Reading a binding surface one change at a time: a minibinder on a DUF6265 domain protein

The surface covered here is one face of a β-sheet together with the loops at its edge. Its middle is greasy, lined with valine, alanine, methionine and phenylalanine, while its borders carry charge: an arginine and a lysine on one side, acidic residues on others. The target is the DUF6265 domain-containing protein from Flavobacterium, and the binder is a minibinder that lays helices across that face. All structures and all outcomes described here are computed; nothing has been measured.

Target sequence: MKPKIILVCLVLASTLGCKKDHKTNETPKQHLLERADWLIGRWESKVDGAVMIEEWQKKNDSVFDGFSIVIAGKDTVFNEKISLEQHGDQLVYTVSVDGQNQEKPVPFKLALEREKELRFENMQHDYPKVIVYTNPQKDSLVASIAARNGDKQKFFRFAKVQ
Starting binder sequence: MAAAEAGLAGLSPSERRREQEQMKENIIDRIVIQFPKKLRSYIRKLREIKANGGDSAADREEIKRITRKMKQDKELFLRLMAILKADDQ

A model of the two together, with the target as the first chain:
């Protein structure tokens, strides 16, 4: 008693305006990385005696790259290479120190995305396990690092510099 | 210019000082997290060269390079600490 399932399927196929209604999940080729567009730019956090700089730029349609440095006086005393790469439906934040053969980049996967908020996690890493970026105002960037369950959370507040 | 002090608008002088000190502490903590990892990586590489003989000309040059890099990193770390600590008067 499958009398007209094919006919119903064909009618549904013609009304499978689901294909015409691809508005939900079928146009996302840049959707994850585009949600990080506010990260692009040069960001500074000045304290007496030192400045922390984080800079992001678009490398291509699938990759943002940048760096995070601390300058004390005239010396760079900290330097990390950072990237944000889209691989299919995954967005991966990667950080490396030194950038040499034996120091493998540490990946953090996107675990939560909201407007002006990106949360990346790597629960196999000792510390941090969690990295969060927020853009609470146009020219404000807040980065945080934490352990499991928000333990040992540290905030880094930046202003945008042209 | 005031915007350059990220998120400090509207704070009292004492609150601004406290926020500055917190930011300095967080910067130090971030560097302290990374410095032992770099040091362990250098030490591991030196141990591997020694375990494999350590006598070739290439081994001696690599030992010199790693040793110089460790010294540079130590000096920069100490310079950062001195700069940030000098603000305490």
């Amino acid at each position: 008693m499958k009398p007209k399932i094919i006919l119903v399927c064909l009618v549904l196929a013609s009304t499978l305006g689901c294909k015409k209604d691809h508005k939900t999940n079928e146009t996302p080729k840049q959707h994850l990385l585009e949600r990080a567009d506010w990260l692009i730019g040069r960001w500074e956090s000045k304290v007496d005696g030192a400045v922390m700089i984080e800079e992001w730029q678009k490398k291509n349609d699938s990759v943002f790259d940048g760096f995070s440095i601390v300058i004390a006086g005239k010396d760079t005393v900290f330097n990390e290479k950072i990237s944000l790469e889209q691989h299919g439906d995954q967005l991966v934040y990667t950080v490396s120190v030194d950038g040499q053969n034996q120091e493998k980049p540490v990946p953090f996967k996107l675990a939560l995305e909201r407007e002006k908020e990106l949360r990346f996690e790597n629960m196999q890493h000792d510390y941090p396990k969690v990295i969060v970026y927020t853009n609470p105002q146009k020219d404000s960037l807040v980065a945080s690092i934490a352990a499991r369950n928000g333990d040992k959370q540290k905030f880094f507040r930046f202003a945008k510099v042209q | 210019m005031a915007a350059a002090e990220a998120g400090l608008a509207g704070l009292s002088p004492s609150e601004r000082r406290r926020e500055q000190e917190q930011m300095k502490e967080n910067i130090i903590d971030r560097i302290v997290i990374q410095f032992p990892k770099k040091l362990r990586s250098y030490i591991r590489k030196l141990r591997e060269i020694k375990a494999n003989g350590g006598d070739s000309a290439a081994d001696r040059e690599e030992i010199k390079r790693i040793t110089r890099k460790m010294k540079q990193d130590k000096e920069l770390f100490l310079r950062l600490m001195a700069i940030l600590k000098a603000d305490d008067q």

In the starting model, helix 2 of the binder does most of the work. Its I27 and R30 lie over the target's V47, M52, V70, F78 and F156, with R30 also reaching E80 and S68 through polar contacts. E19 pairs with the target's R157, and D29 with K154. Helix 3 adds L76, L80 and I83 against target residues D75, V77, A72 and G49. Helix 1 contributes little beyond A6. Each variant below is compared with the reference, meaning the best design so far, and replaces it only if it is predicted to be better.

The first variant is A6R. A6, on helix 1 of the binder, is a small residue resting against the target's R157 and A159. The variant comes out level with the reference, which stays. R6 keeps only a hydrogen bond from its own backbone to R157. A long, positive side chain beside a positive arginine has no obvious partner, which may be why the added size brings nothing.

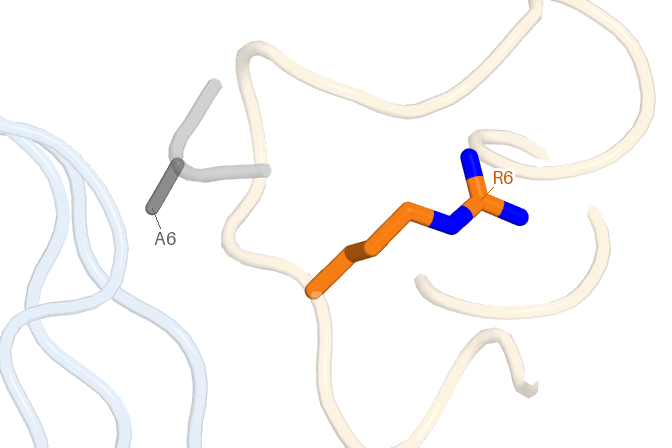
A6R, with the old binder laid onto the new pose: old side chain gray, new one orange; no target residue is close enough to be drawn. Only one of the repeated predictions is pictured each time, with dashes for its possible hydrogen bonds; only those that persist from model to model count as bonds in the text.

Next comes E19R, on helix 2. The binder's E19 forms a salt bridge with the target's R157, and the change swaps its negative charge for a positive one. The modelled interface deteriorates badly, and the reference stays. The model no longer places the variant with confidence, so its contacts cannot be read. The likely reason is simple: two arginines repel where a glutamate and an arginine attract.

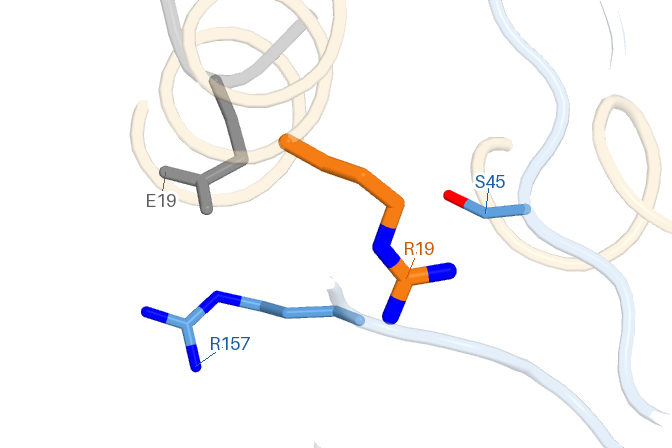
E19R laid onto the earlier design's pose, with target residues S45 and R157.

K45F sits further along helix 2, where the binder's K45 rests on the target's Q102. By the score, nothing really changes, and the reference is kept. F45 finds no lasting partner on the target. The neighbouring residues here are polar, so an aromatic ring probably has little to gain.

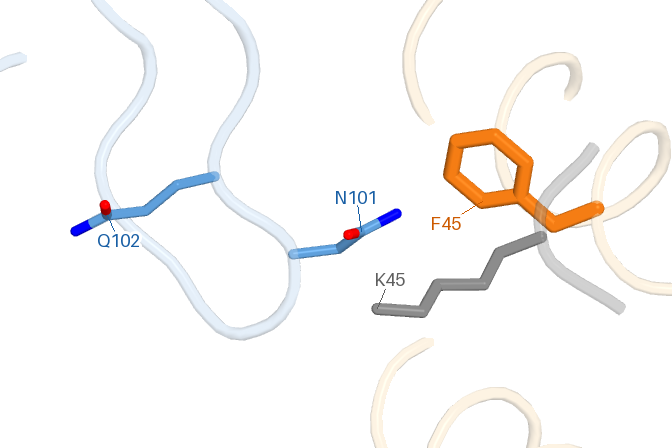
K45F, with target residues N101 and Q102.

The following variant makes four changes together: Q20M, K24F, L84M and D87A. In the reference, Q20 touches V47 and hydrogen-bonds to the backbone of K46, K24 lies on V47, L84 only grazes V47, D48 and A50, and D87 sits near D48, acid facing acid. This is a poorer predicted binder, so the reference stands. The model gives no trustworthy placement, and nothing here separates the four changes.

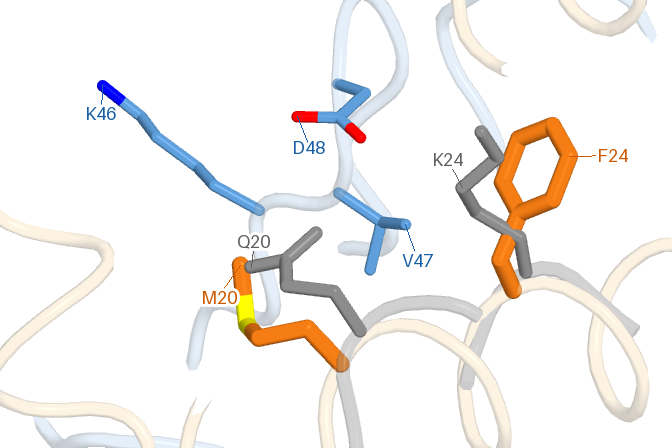
K24F and Q20M, with target residues K46, V47 and D48.

E48I replaces a charged residue on helix 2 that just brushes the target's Q102. The variant scores on a par with the reference, which remains. I48 makes no lasting contact, and K45 loses its hold on Q102. A greasy side chain has little to work with beside a polar glutamine.

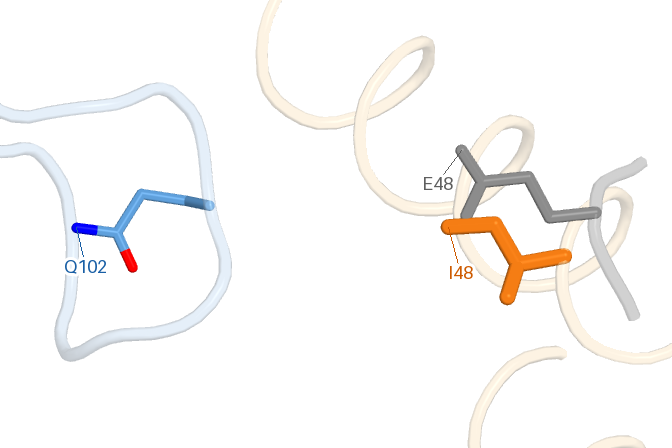
E48I, with target residue Q102.

P36E changes a helix 2 proline that has no lasting contact with the target. It is superior by the score and becomes the reference. E36 does not touch the target either. Elsewhere, K24 gains a hydrogen bond to the backbone of D48, while Q20 leaves V47 and I31 leaves F78. These mixed shifts do not explain the gain; since proline fits poorly inside helices, a steadier helix is one possibility.

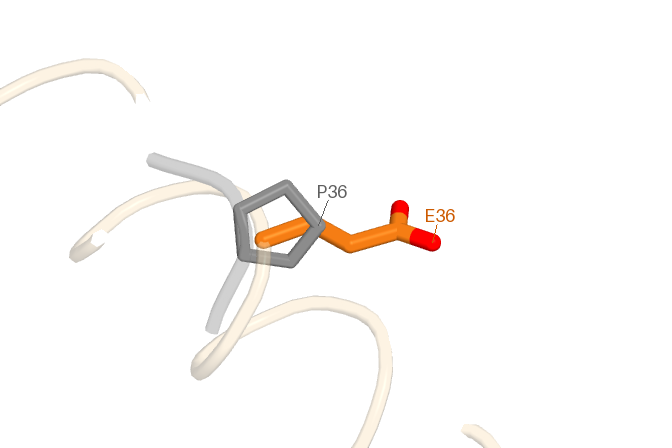
P36E; no target residue is close enough to be drawn.

With E36 in place, I31V trims a helix 2 side chain that now only skims the target's V70. The modelled interface improves, and the variant is carried forward. V31 settles against F78, although K24 loses its hydrogen bond to D48 and Y42 loses one to Q100. A slightly smaller hydrophobic residue may simply fit better among V70, V77 and F78, but the contacts support this only in part.

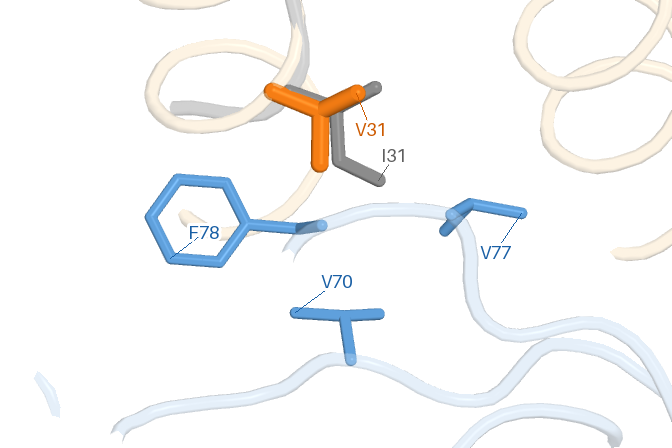
I31V, with target residues V70, V77 and F78.

The next variant pairs G7A with R30L. G7, on helix 1, has no lasting contact. R30, on helix 2, lies against F78 and F156, hydrogen-bonds to S68 and forms a salt bridge with E80. The pair makes a better predicted binder and is the new reference. L30 gives up both polar contacts but rests on M52, F78 and F156, while A7 still touches nothing. An uncharged side chain plausibly suits that greasy patch, though the two changes are not tested apart.

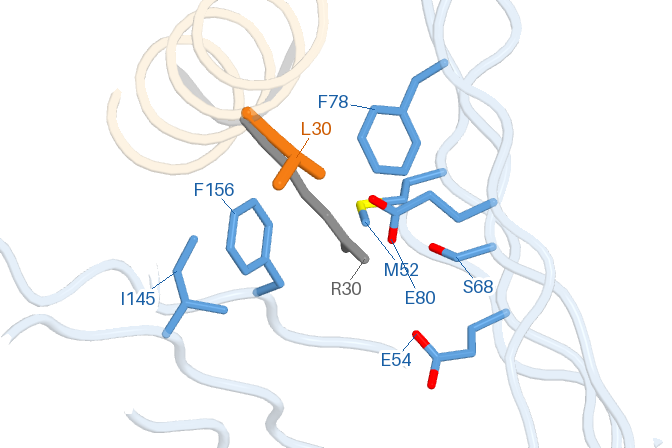
R30L, with target residues M52, E54, S68, F78, E80, I145 and F156.

M1W and E48L come together. Neither the binder's first residue, in a loose loop, nor E48 on helix 2 has a lasting target contact. The variant is inferior by the score, and the reference holds. Both new side chains also lack partners. Q20, K24 and Q34 lose contacts with V47, D48 and V97, but the contacts do not show why these changes would cause that.

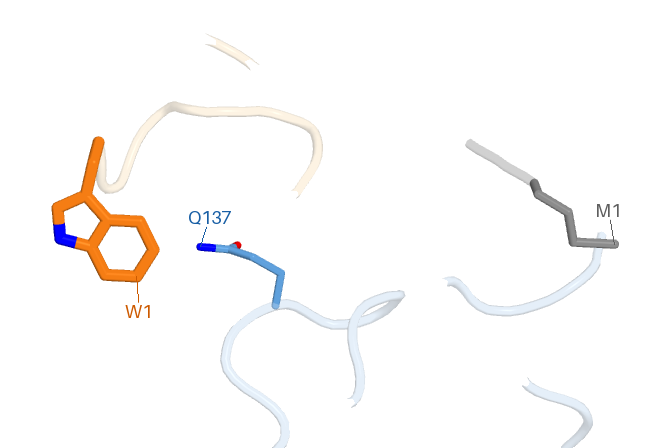
M1W, with the old binder laid onto the new pose and target residue Q137.

E19D and K38E are both on helix 2. E19 holds its salt bridge with R157, and K38 rests on the target's Q100. The prediction barely moves, so the reference is unchanged. D19 keeps the salt bridge, while E38 only grazes V97 and N101. It appears that a shorter acid can still answer R157, and that the K38 site cares little about the sign of its charge.

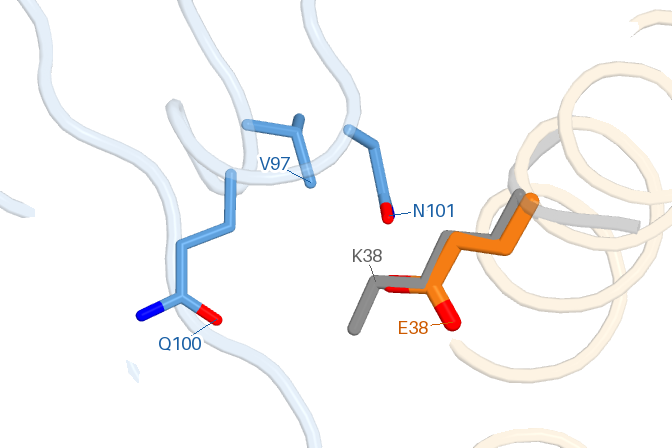
K38E, with target residues V97, Q100 and N101.

Y42H alters a helix 2 residue that lightly brushes the target's Q100. Again the variant and the reference are predicted to be equals, and the reference stays. H42 forms a hydrogen bond with N101, and S41, K45 and R65 also gain contacts there. More polar contacts at this edge do not bring a better prediction, perhaps because the site is exposed to water.

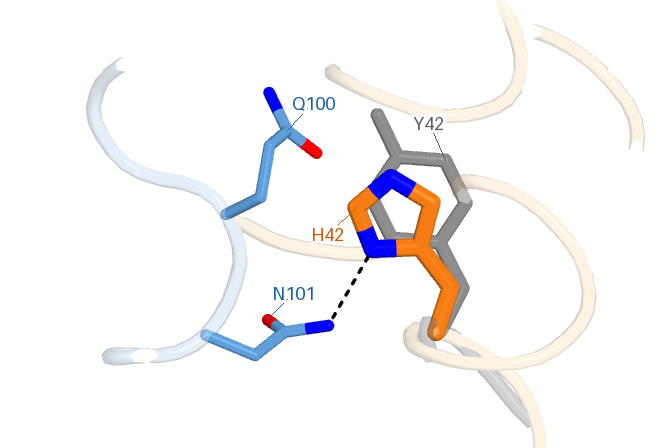
Y42H, with target residues Q100 and N101.

L8Y is on helix 1, where L8 has no lasting target contact. It earns no predicted advantage, and the reference is retained. Y8 does reach R157, a sensible match of aromatic ring and positive charge, and A6 and A7 move closer to D139, S140 and F158. Against that, Q20 and K24 lose contacts with V47 and D48, which may balance the account.

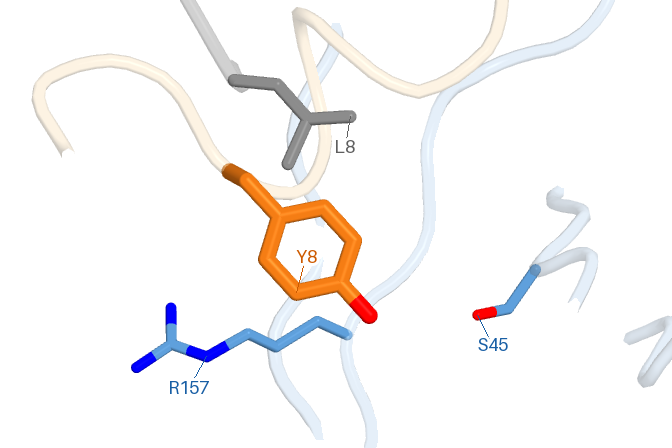
L8Y, with the old binder laid onto the new pose and target residues S45 and R157.

The same L8Y is then joined by K24F. L8 is still without a partner in the reference, and K24 lies on V47 and D48. The outcome is once more a draw, leaving the reference in place. Y8 meets R157, and F24 covers the same two residues as the lysine did. A ring suits V47 but gives up the lysine's charge beside acidic D48, so gain and loss may offset.

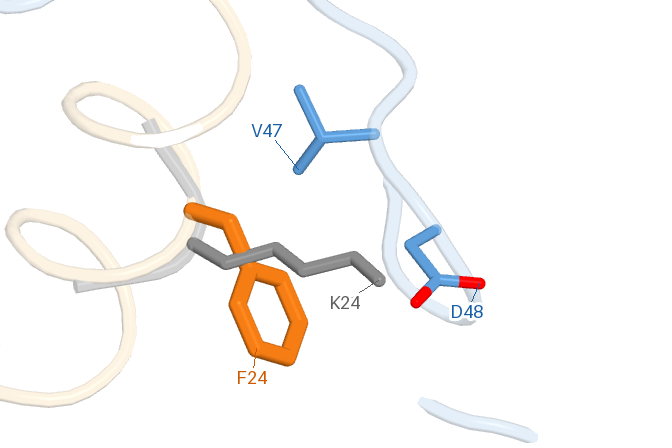
K24F, with target residues V47 and D48.

L84M, on helix 3, changes a leucine that skims V47, D48, G49 and A50. Alone, it leaves the prediction where it was, and the reference is kept. M84 rests more firmly on A50, yet K24 lets go of D48. Both side chains are hydrophobic and similar in size, so a small effect is unsurprising.

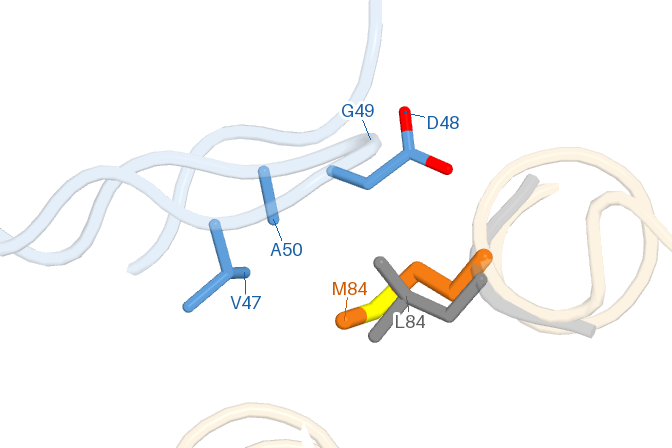
L84M, with target residues V47, D48, G49 and A50.

Four changes follow: E19D, M23F, L76T and I83L. E19 pairs with R157; M23 covers V47, M52 and F156; L76 rests on D75; I83 rests on G49 and A72. This variant is a poorer predicted binder, and the reference stays. D19 loses R157, F23 shifts from F156 to S45, T76 hardly reaches V77, and L83 keeps its contacts. Less charge pairing and less greasy contact would fit the result, but no single change can be blamed.

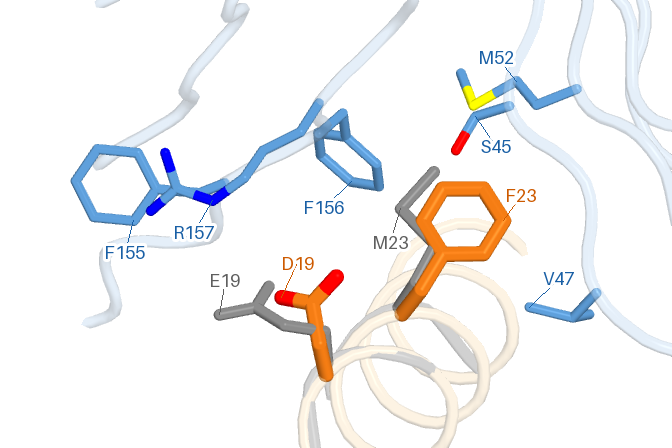
M23F and E19D, with target residues S45, V47, M52, F155, F156 and R157.

Another set of four is L8Y, M23V, L80F and L84M. L8 is unpartnered, M23 covers V47, M52 and F156, L80 lies on V77, and L84 only skims its neighbours. The modelled interface improves, and the variant becomes the reference. Y8 meets R157, V23 touches V47 and R157, F80 spans A72 and V77, and M84 rests on G49 and A50. L8Y and L84M each made no difference alone, so the gain may come from M23V, L80F or the combination; the larger F80 covering more of the greasy strand is a plausible part of it.

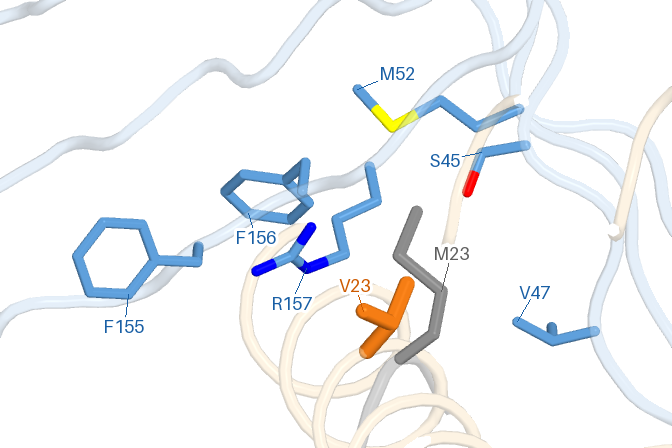
M23V, with target residues S45, V47, M52, F155, F156 and R157.

A6R returns, now with A9P. In this reference A6 touches D139 and its backbone hydrogen-bonds to S140, while A9, in a loop, just grazes Q137. The score hardly separates the variant from the reference, which remains. R6 keeps those contacts and adds A159 and the backbone of K160, and P9 rests on Q137. The extra contacts at this rim are not matched by a predicted gain.

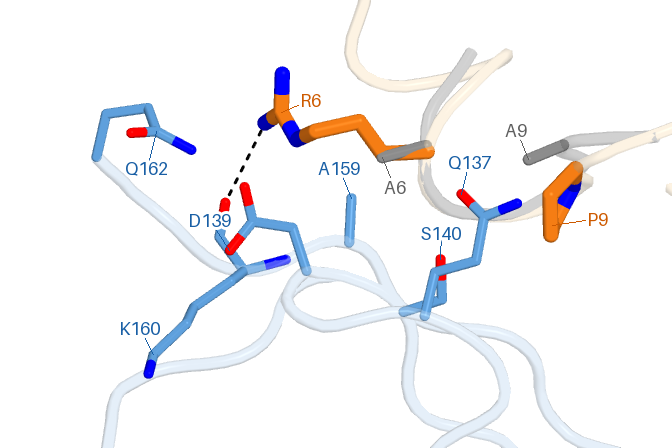
A6R and A9P, with target residues Q137, D139, S140, A159, K160 and Q162.

Y8F, L76F, F80V and D87V arrive together. Y8 lies on R157, L76 on D75 and V77, F80 on A72 and V77, and D87 touches D48 and hydrogen-bonds to the backbone of G49. The variant is far inferior by the score, and the reference stands. F8 and F76 keep their partners, but V80 loses A72 and V87 touches nothing. A smaller residue at 80 and the lost polar contact at 87 are the likeliest contributors, though the set cannot be split.

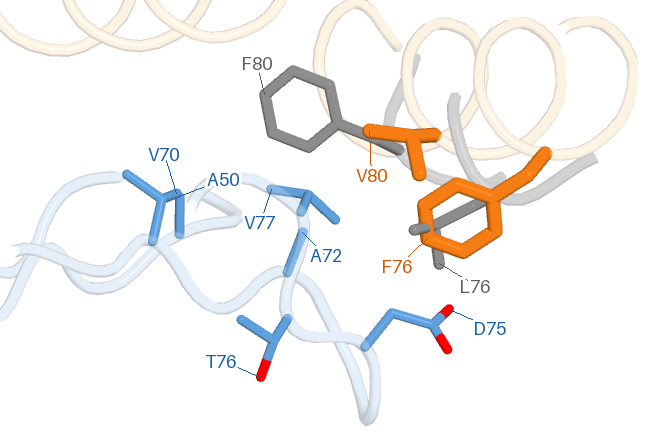
L76F and F80V, with target residues A50, V70, A72, D75, T76 and V77.

The best design overall is therefore the one combining P36E, I31V, G7A, R30L, L8Y, M23V, L80F and L84M. It is predicted to be a far better binder than the starting design.

Final binder sequence: MAAAEAAYAGLSPSERRREQEQVKENIIDLVVIQFEKKLRSYIRKLREIKANGGDSAADREEIKRITRKMKQDKELFLRFMAIMKADDQ

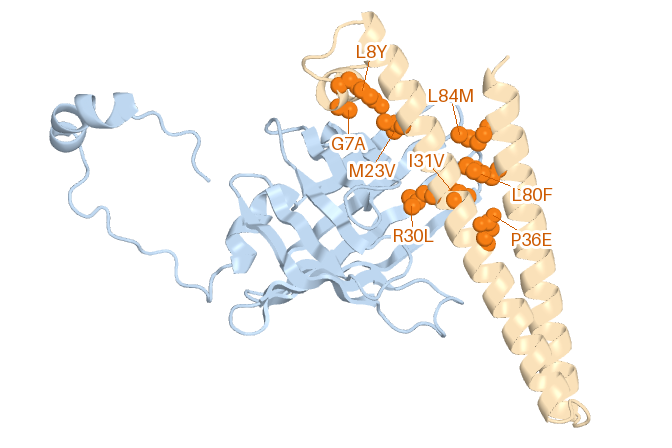
The whole final complex, target pale blue and binder pale orange, with the side chains that differ from the start as orange spheres.

What does this target want from a binder? The predictions favor a greasy centre. Binder positions 27, 30 and 31 face M52, V70, V77, F78 and F156, and call for hydrophobic side chains: valine at 31 is supported by a change made alone, leucine at 30 only alongside G7A. On helix 3, position 80 seems to prefer a large aromatic over A72 and V77, though it was only ever changed in company.

At the charged edge, position 19 needs an acid to face R157. Glutamate is the safer choice, since aspartate keeps the pairing in one variant and loses it in another, and arginine is strongly disfavored. D29, facing K154, and R79, facing D75, follow the same logic but were never changed. D87 looks worth keeping for its bond to the backbone of G49, as both variants that removed it fell back, each with other changes present.

Elsewhere, the predictions favor restraint. Positions 6, 42 and 45 accept changes without reward, so new contacts at the rim are weak evidence of progress. Greasy residues at 48 bring no gain. Position 36 is a reminder that a residue touching nothing can still matter, for reasons the contacts do not reveal.